# Fitting a helical minibinder to the Pca regulon regulatory protein

This site on the bacterial Pca regulon regulatory protein poses a mixed chemical problem. Hydrophobic side chains on its strands and loops lie among charged residues and exposed backbone groups, so a binder must cover nonpolar surface while leaving polar atoms with partners.

Target sequence: MKKIFAFRKKVSFMTVDSKNKVGSLAKGFKVLESFTHAFEALTLSEVCSRSGLDSGTVFRILNTLVDLGYIEKLEETKQFHLTLKVANLGFNAIGRSDIRDLALPILRSLAKRIGETVSFATLEGANMVYLERVRVGLARLGVDIRVGSVIPAYCSAIGQALLAFLPEEELEHVLNLEPDFREVVPMDKDEIPVMEQLKSIKAKGYILKRSSFNSSLTVLALPVFDRDRYPIGAISVVVPSIRISEDELFIKAFDSMTETSEKLSRAINVSGSATSAI

Starting minibinder, 94 residues: MSLEELLETLKDLGEILKKQGFTDPKEIREILEWVYVLYSIFKFFGLSKNFEKYLAEIIEIFKNNEPDESLDKVQELIEDNPELKEVLYKAWYV

Folding the sequences together gives this model.
Amino acid sequence: MKKIFAFRKKVSFMTVDSKNKVGSLAKGFKVLESFTHAFEALTLSEVCSRSGLDSGTVFRILNTLVDLGYIEKLEETKQFHLTLKVANLGFNAIGRSDIRDLALPILRSLAKRIGETVSFATLEGANMVYLERVRVGLARLGVDIRVGSVIPAYCSAIGQALLAFLPEEELEHVLNLEPDFREVVPMDKDEIPVMEQLKSIKAKGYILKRSSFNSSLTVLALPVFDRDRYPIGAISVVVPSIRISEDELFIKAFDSMTETSEKLSRAINVSGSATSAI
Amino acid sequence: MSLEELLETLKDLGEILKKQGFTDPKEIREILEWVYVLYSIFKFFGLSKNFEKYLAEIIEIFKNNEPDESLDKVQELIEDNPELKEVLYKAWYV
């Protein structure tokens, strides 16, 4: 039941004021999150640059994380890297994998039917967290998606497909959170007509556009709902824009994606029954 | 690099792939699309000069190696270059 808390809205959104926060903890996670699969080992100065924190703060945080065993320092290069102790936190969180187990065969069927790459993601804070992706194409020239890969929800097609259906007070809360921009270039929320875009998506039930992060890709995304019509996730399909127009993608994929969204909704709702845990 | 210059380069790369033993037109198309997507993402991040460097290295790999060895060497290039690895990790987001 706790693993699927995001699928049942039992609690209205909550605002945490600044006097109820531990700022050094938040900074500690900024330091931890500076390490990615492409930037596995970083010097003090590189951590400062990536975290946006001053060197004194980063120095103390790194020393703390080394003492706790979450980071190791390589004395020869003066670089730091995450240790496998971080993986234990991920293993505990991977309990959300029952959602992935339900989604994977349904996504595989979609990808096979339309012959295009498809994804399933959920909202965590201000970010979409990719839970599953089925790739079509040259697997040897790719980098597989990792559990916990994130992008900002407010400016991504897959994120907007979910956000358009959030209750108004929860949407406002999400839009006031600071997204994770480490994997993408920040977009100014004031320069993006987010509310206008979300109104259009809510009216249509989908978003179809060129990717905000890569204009060579066209994206079609749809929400996935629980039985209470709360948006628990979103699915997307992406194609190279040079190969297929927006209209062609819609004709090719929309009906299959609508059916897939409904199948996902039914599968998740059955497993999430309060009286029949499955 | 302009889109027109990229398209001319992709045409030349397509001919190189055929010459080096890539016989499946679908595989050739997928490689060319992969390069096109890479161009677009590097351009989005303001890294067009870096893309030109990697494109030149990729083309040289395909020119000088058999198909399977070429793909292995391109993968090694990706793994050896954190910037390229990061861009490709993000290539199919959204």

All structures and outcomes here are computed rather than measured, with each effect drawn from a comparison of predicted interfaces. Each mutant is judged against the parent sequence, meaning the best design up to that point.

## Helices 2 and 5 against the target's loops

As long as E30D is the only substitution, the binder is predicted to track the parent sequence closely. In helix 2, E30 rests against target G137 and L138, while the shorter aspartate keeps the charge but reaches only G137. The contact with L138 appears dispensable, and the parent sequence stands.

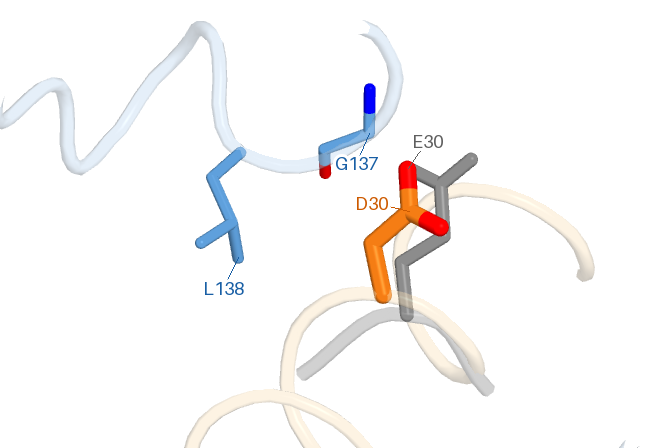
E30D beside target G137 and L138, with the old side chain gray, the new one orange and target residues blue. Each close-up shows one of several predicted models, with close polar atoms joined by dashes; some don't hold up in repeat predictions, and the text doesn't count them.

If L88N were made, predicted binding would improve. The helix 5 leucine only grazes target L141 and V143, whereas asparagine hydrogen-bonds to the backbone of L141. An amide that satisfies a loop's backbone group is plausibly worth more than a loosely placed hydrocarbon. L88N is carried forward.

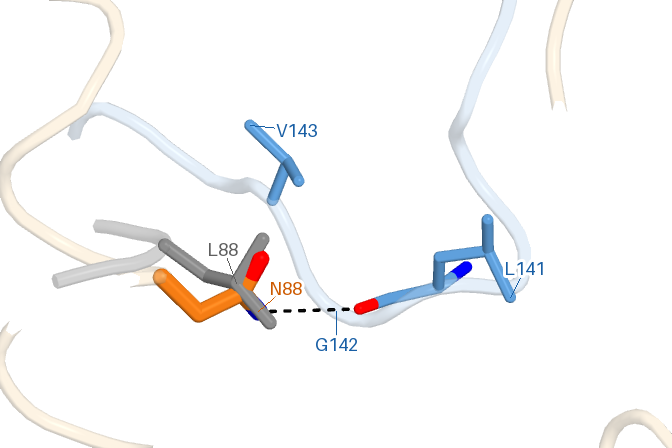
L88N with target L141, G142 and V143.

The K90G mutant seems, in the model, to bind far less strongly than the parent sequence. K90 hydrogen-bonds to the backbone of target R182 and leans on E183, while glycine makes no lasting contact. Glycine's flexibility may also loosen helix 5. Lysine stays.

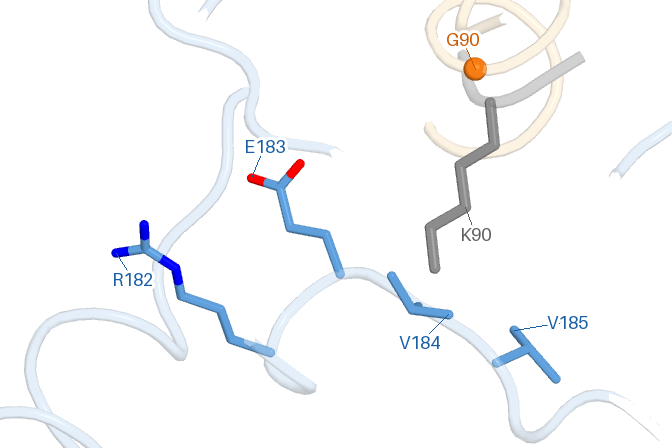
K90G with target R182, E183, V184 and V185.

## The C-terminal tail and its flanking contacts

With Y93I, the binder's predicted affinity rises. The tail tyrosine touches target Y130, I145, S149, I151, E183 and V184, and hydrogen-bonds to S149 and, through its backbone, to S211. Isoleucine keeps the packing against S149, I151, E183 and V184 but loses those bonds. The contacts alone do not explain the gain, though a smaller side chain may settle more easily here. Y93I joins the parent sequence.

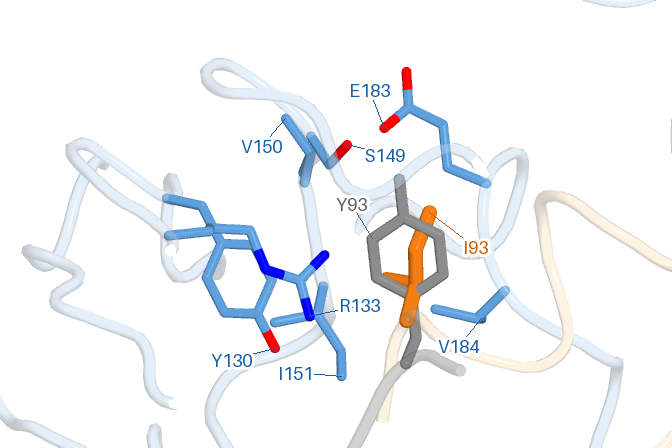
Y93I among target Y130, S149, I151, E183 and V184.

With F44L included, the binder is expected to perform much like the parent sequence. F44 in helix 2 lies against target V185, P186 and M187, while leucine merely brushes the first two. Close aromatic packing on this loop seems not to be essential, but the substitution offers no gain and is not kept.

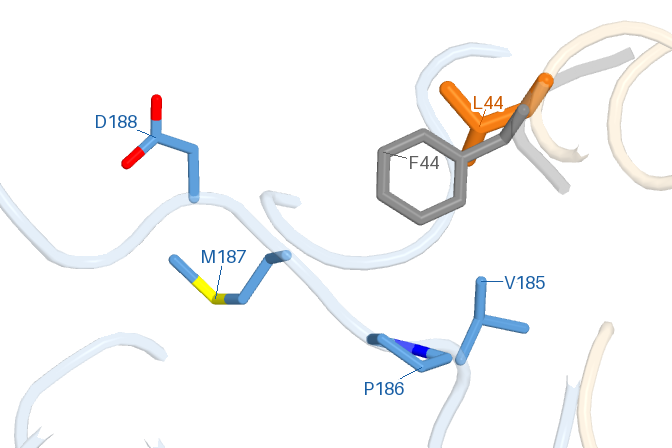
F44L beside target V185, P186 and M187.

If K85N were made, modelled binding would be compromised. From helix 5, K85 lies along target H37 and A38 and hydrogen-bonds to the H37 backbone. Asparagine retains only the A38 contact, which suggests that lysine's reach matters. K85 remains.

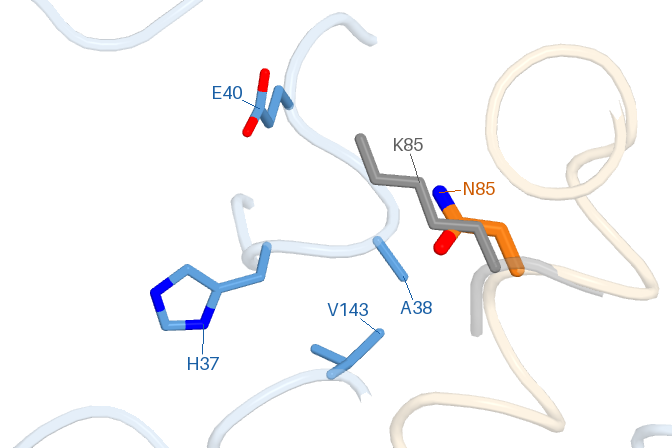
K85N near target H37, A38 and E40.

It seems from the prediction that the I41F+V94L mutant binds much less strongly than the parent sequence. In helix 2, phenylalanine 41 keeps target N214 and exchanges V185 for L217. At the binder's C terminus, V94 nestles among target S211, L217, V219 and V238, of which leucine keeps only L217. The larger residues may crowd this region, but neither is tested alone, and both are dropped.

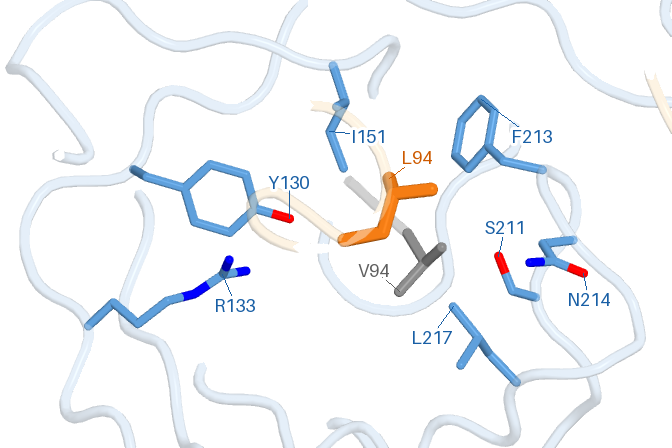
V94L with target Y130, S211, N214 and L217.

When the binder is modified by W92I, its computed affinity falls sharply. The tail tryptophan spans target L138, V143, I145 and L217. Isoleucine preserves the backbone hydrogen bond to target R133 but packs against only V143 and I145. The broad indole ring probably bridges hydrophobic residues that a compact side chain cannot reach together, and W92 is retained.

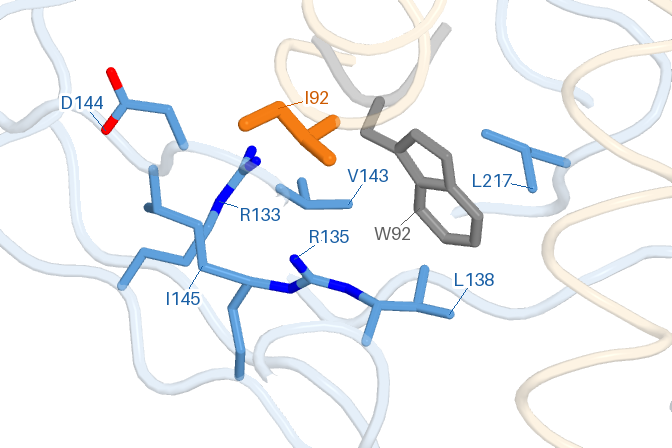
W92I among target R133, L138, V143, I145 and L217.

As long as I93H is the sole change, predicted binding stays close to that of the parent sequence. Isoleucine touches target S149, I151, E183 and V184, while histidine touches I145 and E183. The position apparently accepts a small polar ring as well as an aliphatic group. I93 stays in place.

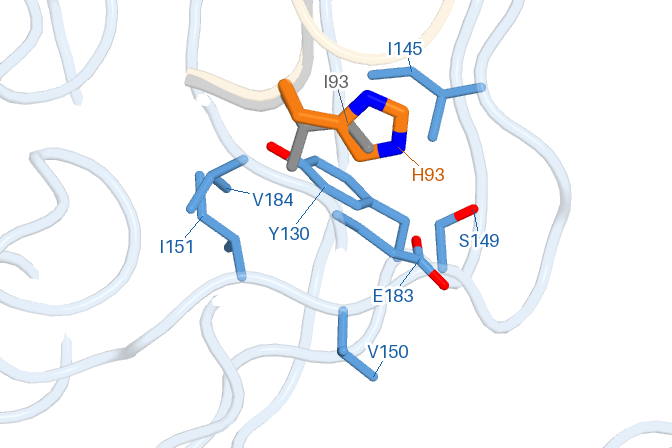
I93H with target I145, S149, I151, E183 and V184.

## The helical face along the target's N214 and L141 loops

If S40G+F45I were introduced into helix 2, binding would be expected to improve. S40 only skims target N214, S215 and S216, whereas glycine forms a backbone hydrogen bond to S216. Binder Y36 and V37 also gain backbone bonds, to target S216 and N214 respectively. Meanwhile, I45 gives up the packing of F45 on target V185 and P186.

Removing the serine side chain may let the helix approach the loop more closely, although the contributions of the two substitutions cannot be separated. Both are carried forward.

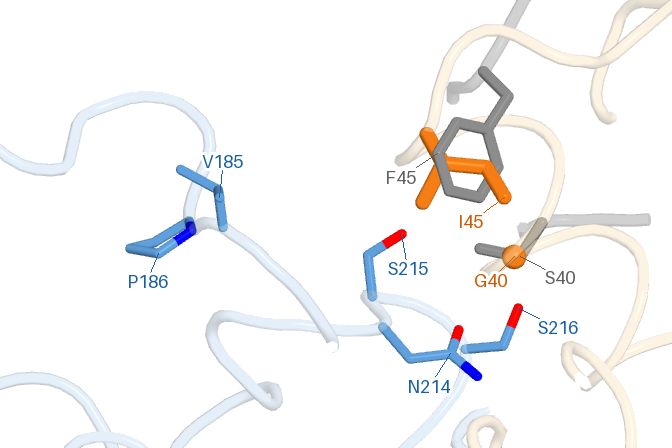
S40G+F45I with target V185, P186, N214, S215 and S216.

The W34R mutant appears to bind less strongly than the parent sequence in the model. Both side chains reach from helix 2 to target L141, but arginine brings a positive charge close to target R135. Repulsion is a likely cause, and binder N88 also loses its bond to the L141 backbone. Tryptophan is kept.

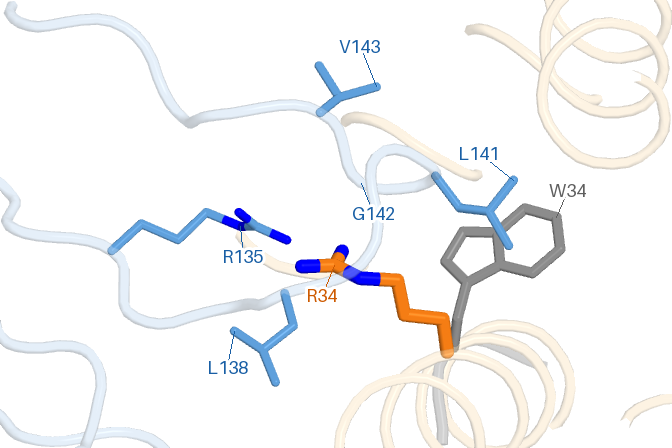
W34R near target R135, L138 and L141.

Through N88R+Y89Q in helix 5, the binder's predicted affinity falls. Arginine preserves the hydrogen bond from position 88 to the backbone of target L141 and adds one to G142. Y89, however, lies against target H37, V143 and I145 and hydrogen-bonds to S149 and the R146 backbone, while glutamine scarcely reaches H37 and R146. Loss of the tyrosine is a plausible explanation, but the pair leaves this unproven. Neither substitution is adopted.

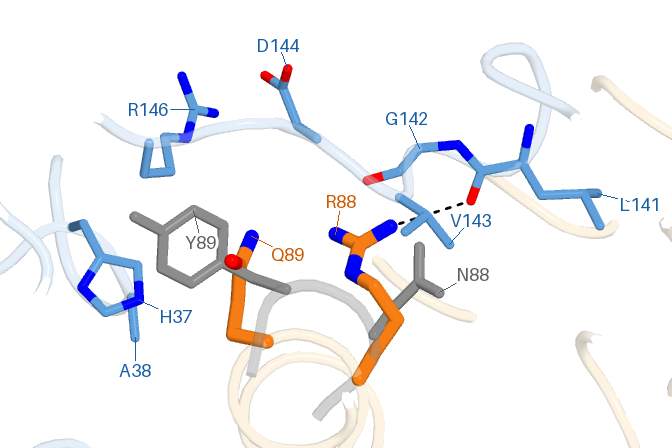
N88R+Y89Q with target H37, L141, G142, V143 and R146.

## Packing around helices 2 and 4 and the tail

As long as G40E+V94A is included, the binder is predicted to underperform the parent sequence by a wide margin. Glutamate touches target S216, but the backbone hydrogen bonds from binder positions 36, 37 and 40 to that loop disappear. Alanine 94 keeps the backbone bond to target Y130 and the contact with V238, yet loses S211, L217 and V219. A displaced helix, an underfilled pocket or both could be responsible. The pair is set aside.

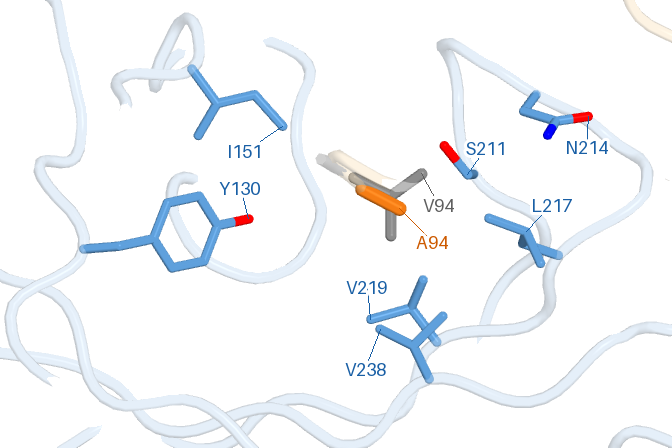
V94A among target Y130, S211, L217, V219 and V238.

Were V74Y made, computed binding would suffer. Valine and tyrosine both reach from helix 4 to target L141, so that contact does not explain the result. The bulky ring may shift its neighbours: binder L71 loses target L141, and binder I41 loses its backbone bond to target N214, although other contacts form. V74 remains.

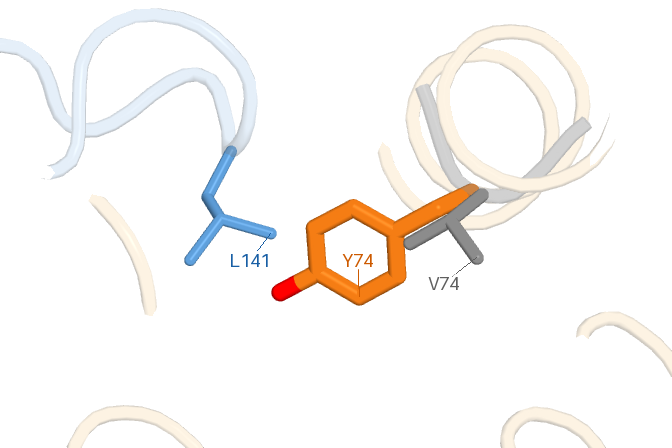
V74Y beside target L141.

The I93L mutant seems, by prediction, to bind about as strongly as the parent sequence. Both isomers touch target I145 and I151. Leucine adds packing against target Y130 and E183 but lacks isoleucine's backbone hydrogen bond to Y130. This fits a position that tolerates several medium-sized side chains, and isoleucine is retained.

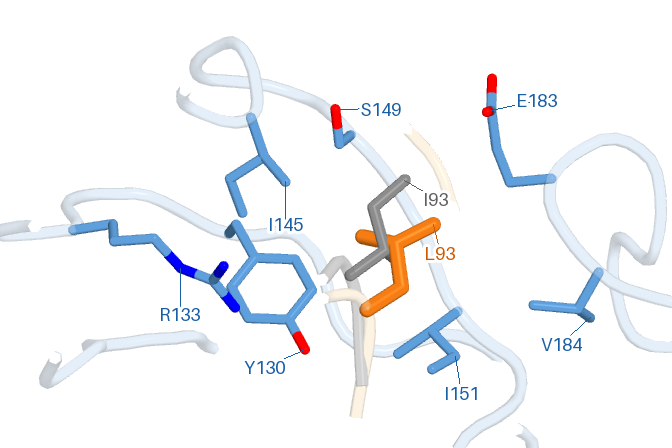
I93L with target Y130, I145, I151 and E183.

## The interface as a whole

The best design of the series carries S40G+F45I+L88N+Y93I. It is predicted to bind far better than the starting minibinder, and its interface is modelled with confidence.

Its sequence: MSLEELLETLKDLGEILKKQGFTDPKEIREILEWVYVLYGIFKFIGLSKNFEKYLAEIIEIFKNNEPDESLDKVQELIEDNPELKEVNYKAWIV

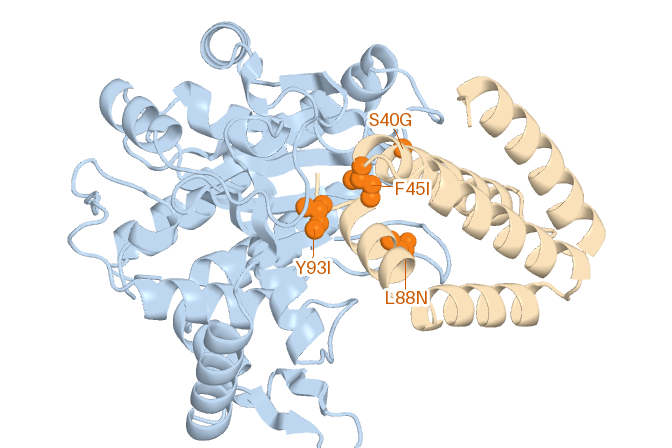
The whole complex, with the target pale blue, the binder pale orange and the side chains that differ from the start as orange spheres.

The predictions favor a binder whose tail lies against the target's strands, forming backbone hydrogen bonds to Y130 and R133. Binder position 92 does best with the broad ring of tryptophan, while position 93 accepts isoleucine, leucine or histidine in preference to tyrosine. Valine at 94 fits among target L217, V219 and V238. Larger and smaller replacements both fare poorly there, though each is seen only alongside another substitution.

On binder helix 5, the predictions favor long lysines at 85 and 90 and an asparagine at 88 that can bond to the target's backbone. Tyrosine at 89 probably helps by combining packing with hydrogen bonding. On helix 2, they favor an uncharged aromatic at 34 and glycine at 40, the latter supported only together with isoleucine at 45. Positions 30 and 44 tolerate conservative changes.

The changes to avoid, by these predictions, are a positive charge beside target R135, a bulky ring at binder position 74, and shortened side chains at binder positions 85, 90 and 92. A large side chain at binder position 40, where the helix meets the target's loop, is probably best avoided too.